# Fitting a helical minibinder to a SirB1 domain

This site poses a problem of mixed chemistry: aromatic and aliphatic side chains lie among asparagines, arginines and an aspartate. A binder has to cover the greasy surface while leaving polar groups with a partner or access to water. The target is the SirB1 N-terminal domain-containing protein from Cytophagales, and the binder is an 89-residue helical miniprotein.

Target sequence: MNDNEIKALISLLDDDDTEVIEHVEGRIRQIGSAVIPFLESEWEGSFNPHLQKRIEELIHDLQYTTVLDRLVGWKDGGGMDLLEGLWIIATYQYPDLSLDKLRQDLEQLYYDAWLKVRTDVHPADQVKGMNGVFYNEMKFAPNTKNFHSPANSMINQVLETRRGNTISLCLIYMMVAQKLGLPIYGVNLPNLFVLTYKAPNGVQFYINVFNRGLIFSTKDIDHYIAQLNLKPAPIFYQPCTNIDIIRRMLRNLMLSFDRNGDKVRTQEVERMLEALTDPADSLPLSDFTQR

Starting binder: DDDDLDEEYFYWFVAMALKILGAKSMKDLIDEIASASSDSELREKILRRIIERLRKRIEEAGGGDDDEELKEQARNTIELIEAFLRSLR

Here is the predicted structure of the unmutated complex.
């Protein structure tokens, strides 16, 4: 379908006949996101508020479908690039966001950390050095002005504002630390996401990035698990996958939209989360969202 | 207000308190914490008790390097919990 045919199709959205409108909307959805620039042009040239609203809803639906398809593709490709997964989530709110820009931003953080962090010292001192750079120089901190903001789950917003939530701060810290060669990974606990420092030589401890990099031990995890009346399991102590991380980010994003009363986006993010969940791989979501 | 996101922050603060205060100092709260997942008023009461205990721990701490680190950790935790409690209003 050429550009003129697409423009002609879109012009029929202003028709009085609901059967025509429904057919045109179906055709637009079949074409997919390639139609969005033409919809935006029609929106800009229209003085009809009803047409503008219909176009906005179509654009939203197309953008949501694009994000969903990208997440599924990323998972099916093995989920090897965490920053790519975080970028896909962020395009839900920032459709024009550049992955290359995010890579450049992360590379700059790595360079700044590389200048100051010593890796030839004891593991605890490596982490204390990283904490000093992350909190004092890069100025990352919890978003205490809005604990429930969906922006806390948007990696571009966390990078720009230096404010995030429990998981998004961990992920930036982890990605910078990994570029430095530090053996730091995510751990997916019930109701709690932390980092672990896990060296090949057997040294292992944990890092609470949301509380300024507070270091704690396996014994501290034991006490937390016991307090929840859960049986210990290796998954509570060992590194999780990038797919696990993205599912946790989506869960937090979903809960943020739910808190704000945005039922449409809550349901859409729930569908994204479901699409990343294989029945054989599903951890009981109840372990992470239990009441 | 039984928001799952509020519940997640609550457990973050409980984990911080367990580390700073020790499991023995938190033992009397175990049953209440186990019952708190669906009870936002109970969660707020527990958080206020944690703040009181953290403040007392700061007062009781000495002047050594380990004690100064403990005080800093406790102060940071208090600030986060207080900010969270304000966000609920």
């Amino acid at each position: 379908m050429n550009d003129n045919e697409i423009k002609a199709l879109i012009s029929l959205l202003d028709d009085d006949d609901t059967e025509v409108i429904e057919h045109v909307e179906g055709r637009i959805r079949q074409i997919g996101s390639a139609v969005i620039p033409f919809l935006e042009s029609e929106w800009e040239g229209s003085f009809n508020p009803h047409l503008q609203k219909r176009i906005e809803e179509l654009i939203h639906d197309l953008q949501y479908t694009t994000v969903l398809d990208r997440l599924v593709g990323w998972k099916d490709g093995g989920g090897m690039d965490l920053l790519e997964g975080l970028w896909i989530i962020a395009t839900y709110q920032y459709p024009d966001l550049s992955l290359d820009k995010l890579r450049q931003d992360l590379e700059q953080l790595y360079y700044d950390a590389w200048l100051k962090v010593r890796t030839d010292v004891h593991p605890a001192d490596q982490v204390k050095g990283m904490n000093g750079v992350f909190y004092n120089e890069m100025k990352f901190a919890p978003n205490t002005k809005n604990f429930h903001s969906p922006a806390n789950s948007m990696i571009n917003q966390v990078l720009e504002t230096r404010r995030g939530n429990t998981i998004s701060l961990c992920l930036i810290y982890m990605m910078v630390a990994q570029k430095l060669g530090l053996p730091i990974y995510g751990v997916n606990l019930p109701n709690l996401f932390v980092l672990t420092y896990k060296a090949p030589n057997g040294v292992q401890f944990y890092i609470n990035v949301f509380n300024r990099g507070l270091i704690f031990s396996t014994k501290d995890i034991d006490h937390y698990i016991a307090q929840l009346n859960l049986k210990p399991a290796p998954i509570f102590y060992q590194p999780c996958t990038n797919i696990d991380i993205i599912r946790r980010m989506l869960r937090n994003l979903m809960l943020s939209f739910d808190r704000n009363g945005d039922k449409v986006r809550t349901q859409e993010v729930e569908r994204m989360l479901e699409a990343l969940t294989d029945p054989a791989d599903s951890l009981p979501l109840s372990d992470f969202t239990q009441r | 207000d039984d928001d799952d996101l509020d519940e997640e922050y609550f457990y973050w603060f409980v984990a911080m308190a367990l580390k700073i205060l020790g499991a023995k100092s938190m033992k009397d709260l175990i049953d209440e914490i186990a019952s708190a997942s669906s009870d936002s008023e109970l969660r707020e009461k527990i958080l206020r008790r944690i703040i009181e205990r953290l403040r007392k721990r700061i007062e009781e701490a000495g002047g050594g390097d380990d004690d100064e680190e403990l005080k800093e950790q406790a102060r940071n935790t208090i600030e986060l919990i207080e900010a969270f409690l304000r966000s609920l209003r």

All structures and outcomes here are computed, and none has been tested in the lab. Each mutant is built on and compared with the template, meaning the best design so far. Replacements are always in the binder, whose helices 1 and 4 supply most of the starting interface.

## Helix 4 and the target's loops

The first mutant combines Y11L, S37Q and L80F, and it is a poorer predicted binder. In helix 1, Y11 lies against target N191, Y224 and L228, whereas the smaller leucine reaches only N191. In helix 4, phenylalanine at 80 keeps target P142 but gives up F210 and N211, and binder T77 loses its hydrogen bond to N211. Loop position 37 makes no lasting contact either way. The losses at 11 and 80 are both plausible causes, and this mutant cannot separate them.

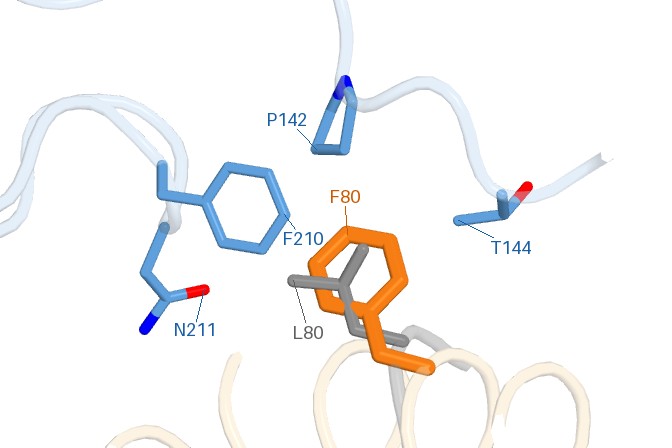
L80F beside target P142, T144, F210 and N211, with the old side chain gray, the new one orange and target residues blue. In every panel, a dashed line is a polar contact in that particular model; some don't hold up in repeat predictions, and the text doesn't count them.

A23Q, N76S and F84M together also give a poorer predicted binder. Position 23, in helix 2, still meets target H223, and position 84 still meets target F147. Hydrogen bonds even appear, from binder S76 to target N211 and from binder E8 to target T166. However, binder W12 leaves target F193 and binder S87 leaves F147. Lost packing, perhaps including the ring-to-ring fit at 84, may outweigh the polar gains.

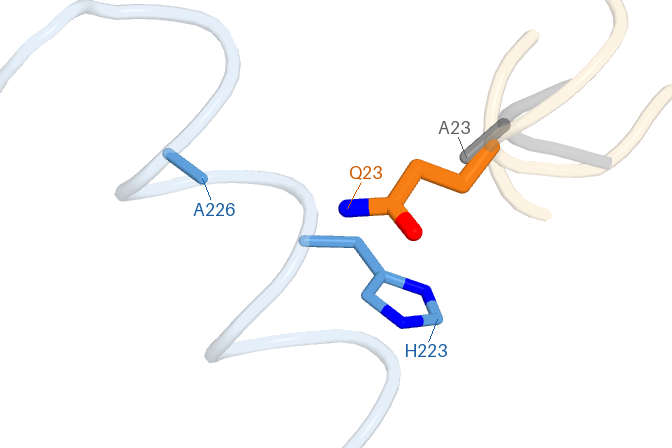
A23Q with target H223 and A226.

## Helix 1, from the middle to the N-terminus

A15K makes a far poorer predicted binder. The alanine touches only target Y224, while lysine extends across L192, F216 and Y224. That is more contact, but it puts a charge in a hydrophobic pocket with no salt bridge to repay the loss of water, which is the likely problem. Elsewhere, binder I33 and L80 slip off target Q227 and F210 respectively, and binder D2 approaches the like-charged target D258.

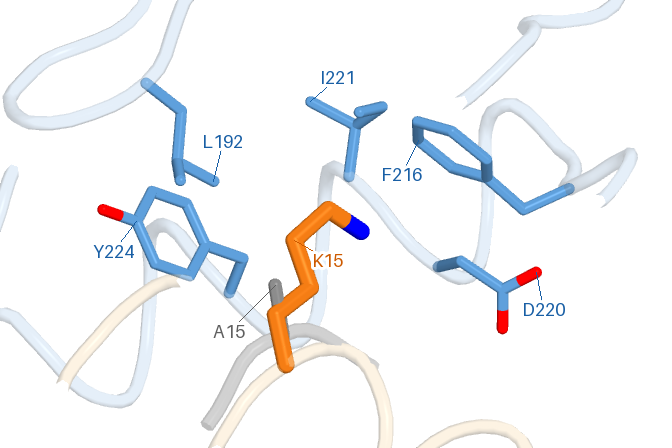
A15K among target L192, F216, D220, I221 and Y224.

With E7L, predicted binding is essentially unchanged. Neither the glutamate nor the leucine holds a contact with the target, so the added hydrophobic surface apparently has nothing to cover.

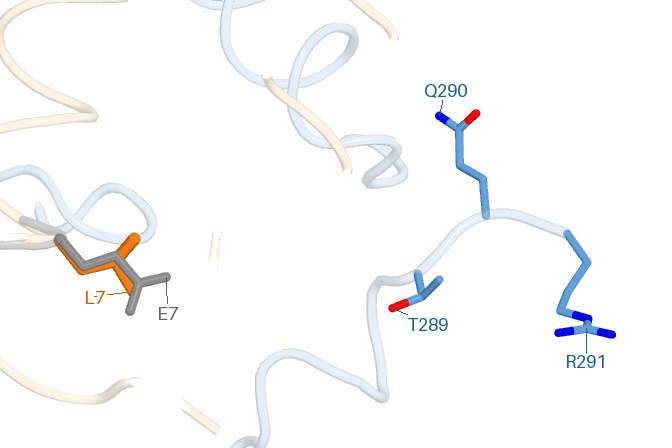
E7L with target T289, Q290 and R291.

The mutant carrying L5Q, N76D and A83Y is a poorer predicted binder. L5 rests on target H148 and L255. Glutamine keeps L255 and hydrogen bonds to H148, S256 and the backbone of N252. In helix 4, D76 only grazes target N211 and R212, as asparagine does, and Y83 meets the same target T144 and F147 as alanine. Binder A34 also picks up target N229. These contacts offer no clear explanation for the decline.

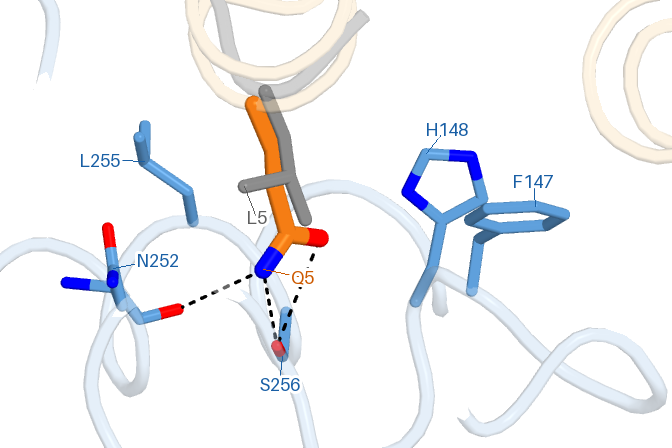
L5Q near target F147, H148, N252, L255 and S256.

## Around target L214 and F216

Q73Y yields a better predicted binder. The glutamine in helix 4 touches only target L214. Tyrosine spreads over N211, R212 and L214 and hydrogen bonds to the R212 backbone, while binder N76 gains a hydrogen bond to N211. A broad ring with a polar tip seems well suited to this partly polar edge. This mutant becomes the template.

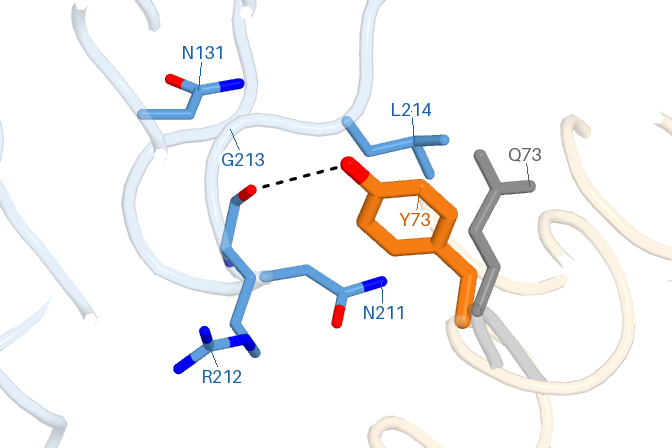
Q73Y with target N131, N211, R212, G213 and L214.

Combining L5E, A15F and E60D gives neither a better nor a poorer predicted binder. Glutamate at 5 retains the leucine's packing and adds hydrogen bonds to target H148 and S256. F15 reaches beyond target Y224 to L192 and F216, the same residues that lysine meets, without a comparable penalty. This supports charge, more than size, as the trouble with lysine. Position 60, in helix 3, stays clear of the target, and binder E8 loses a salt bridge to target R248. Gains and losses may cancel, and the template stays.

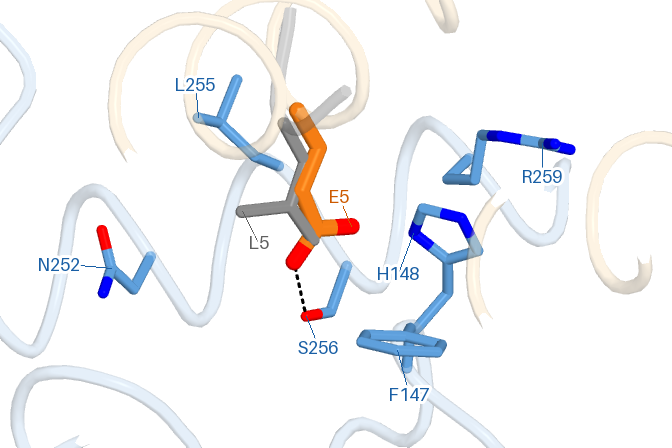
L5E beside target F147, H148, N252, L255, S256 and R259.

A better predicted binder comes from W12A, A15F and K19L, all in helix 1. W12 lies against target T166, L192, F193, V194, N208 and F210, whereas alanine only brushes T166 and L192. F15 again covers target L192, F216 and Y224. Leucine at 19 keeps the lysine's packing on target L214, F216 and D220 but forfeits the salt bridge to D220. Binder L18 gains target H223, while binder Y11 loses Y224 and binder Y73 loses its backbone hydrogen bond.

One reading is that removing the tryptophan lets the helix settle with F15 and L19 forming a continuous nonpolar face. No replacement can take the credit alone, and all three join Y73 in the new template.

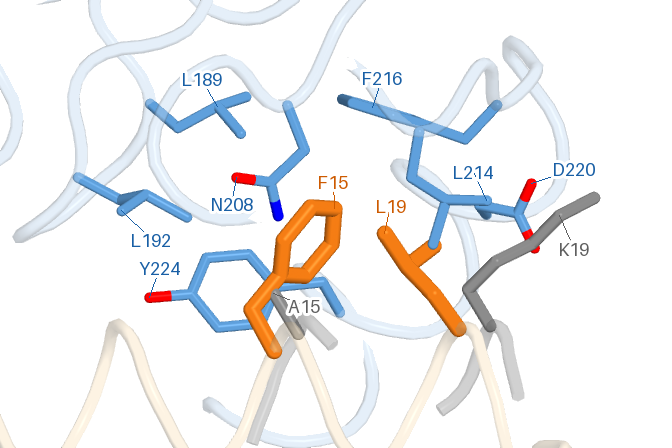
K19L and A15F with target L189, L192, N208, L214, F216, D220 and Y224.

## The loop at target N211

M16N leaves predicted binding about where it is. Methionine, in helix 1, lies on target F210 and N211. Asparagine keeps N211 and hydrogen bonds to target N208, while binder A12 and F13 take over contact with F210, which may compensate. Binder E8 also trades its salt bridge with target R251 for a hydrogen bond to N252. The template keeps methionine.

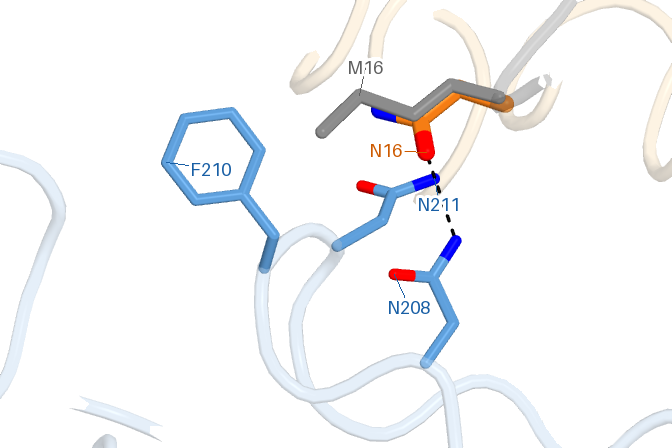
M16N beside target N208, F210 and N211.

The N76G mutant is an equally good predicted binder, or nearly so. Glycine gives up the hydrogen bond to target N211 and the packing on R212, and binder L18 loses target Q227. Binder Y73, however, recovers its bond to the R212 backbone. The asparagine's contacts appear dispensable here, though it remains in the template.

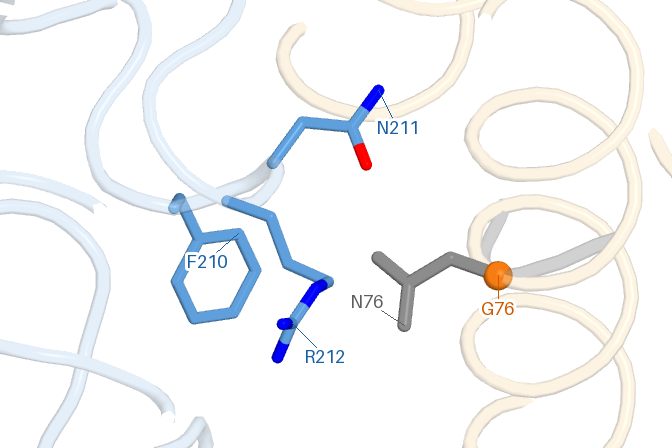
N76G with target F210, N211 and R212.

## Target N191, R251 and the surrounding rim

Together, E8D, F15A and I30L make little difference to predicted binding. Aspartate at 8, in helix 1, preserves the salt bridge to target R251 and adds a hydrogen bond to N191. Alanine at 15 retreats to target Y224 alone, and position 30, in helix 2, stays on target Q227. Binder L5 and I33 gain target N252 and Q227 respectively, while binder L18 loses H223. Either these changes offset one another or F15 contributes less than its contacts suggest. The template is retained.

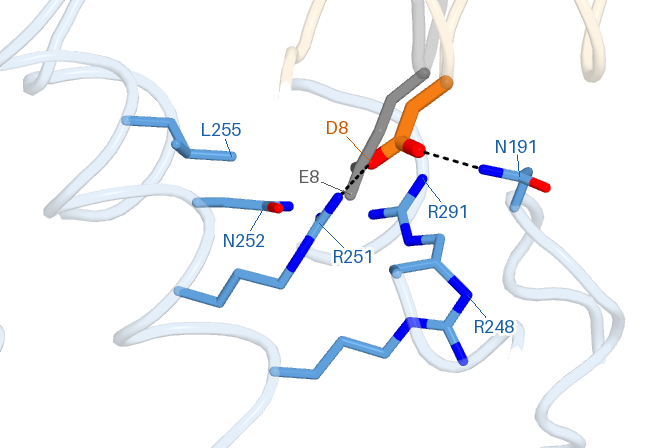
E8D with target N191, R248, R251, N252, L255 and R291.

Reversing the charge with E8K gives a comparable predicted binder. The salt bridge to target R251 becomes a close approach of like charges, but lysine packs on target N191 and L255, and binder D1 pairs with R251 instead. The acidic N-terminus seems able to absorb the change, and nothing is carried forward.

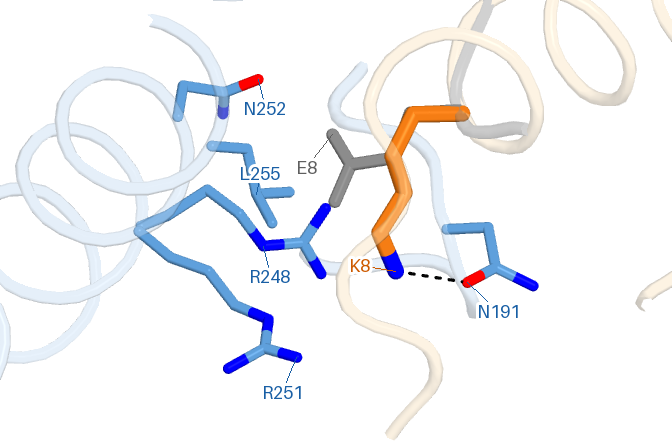
E8K among target N191, R248, R251, N252 and L255.

L5T, E8H and Y9W add up to a poorer predicted binder. Threonine at 5 keeps target H148 and L255 but loses S256. Histidine at 8 gives up the R251 salt bridge and scarcely reaches target N191. Tryptophan at 9 retains the tyrosine's hydrogen bond to the target F147 backbone and its packing on F147, T166 and F210, and adds N165. Binder L19 gains target N208. Since E8K is tolerated, losing the glutamate is unlikely to be the whole story. Thinner packing at 5 or extra bulk at 9 may contribute.

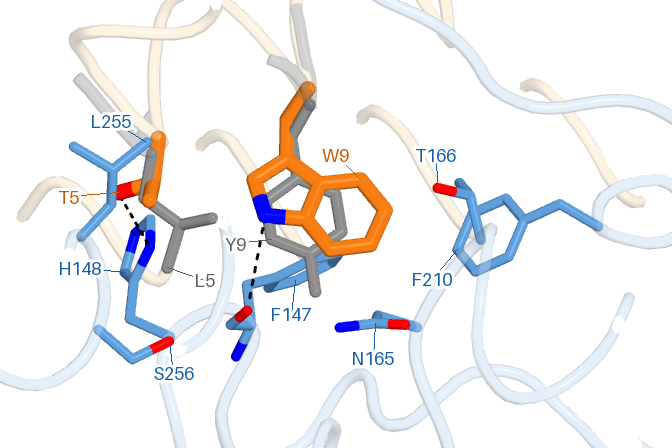
Y9W and L5T with target F147, H148, N165, T166, F210, L255 and S256.

A34V produces no appreciable shift in predicted binding. In helix 2, alanine only skims target N229, while valine packs on L228, and binder F15 gains target L189. These additions are presumably too minor to matter, so alanine stays.

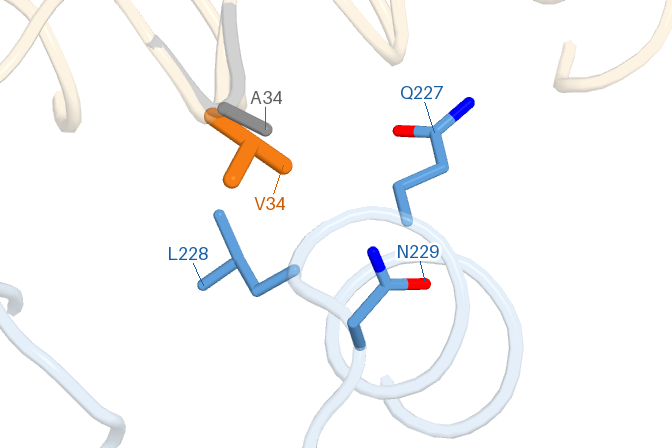
A34V next to target Q227, L228 and N229.

With S37R, the mutant is again on a par with the template as a predicted binder. The loop serine has no stable contact, arginine just brushes target N191, and binder Y9 loses target T166. Position 37 seems too peripheral for the longer side chain to help, and it is not adopted.

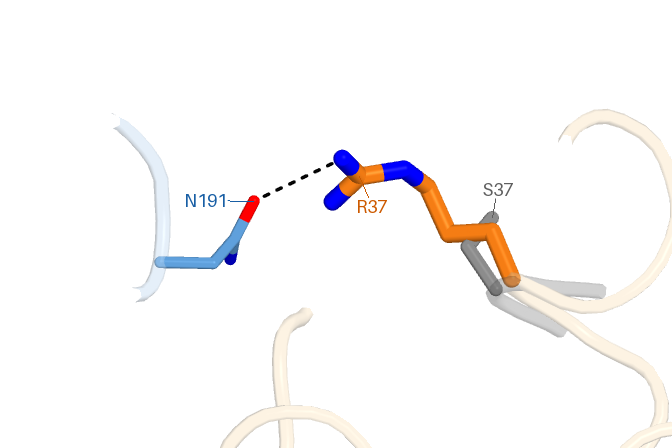
S37R with target N191.

## What this target wants

The best design carries W12A, A15F, K19L and Q73Y. It is a better predicted binder than the starting design, and its interface is modelled with confidence.

Final binder: DDDDLDEEYFYAFVFMALLILGAKSMKDLIDEIASASSDSELREKILRRIIERLRKRIEEAGGGDDDEELKEYARNTIELIEAFLRSLR

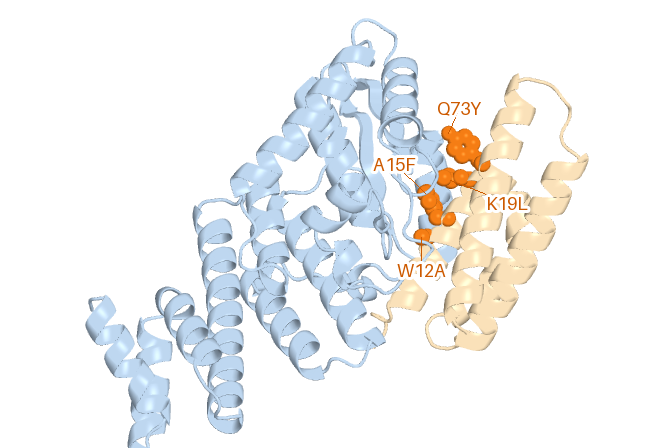
The final complex, with the target pale blue, the binder pale orange and side chains that differ from the start as orange spheres.

The predictions favor an uncharged face on helix 1 against target L192, L214, F216 and Y224. The preferred combination is a small residue at binder position 12, phenylalanine at 15 and leucine at 19, although alanine at 15 is tolerated alongside other replacements. The clearest single gain is tyrosine at binder position 73, lying across target N211, R212 and L214.

Around this core, the binder keeps Y9, A83 and F84 on target F147, Y11 on N191 and L228, L80 on P142, and L5 on H148 and L255. Mutants that alter these positions mostly fare worse, but always with several replacements at once, so individual needs are uncertain. Binder D6 pairs with target R259 and binder T77 with target N211, though neither is varied.

Binder positions 7, 8, 16, 34, 37 and 76 each accept a single replacement with little predicted effect. Above all, the predictions argue against lysine at 15, probably because it buries an unpaired charge. They also give no reason to chase extra hydrogen bonds at the rim, which repeatedly appear without any improvement in predicted binding.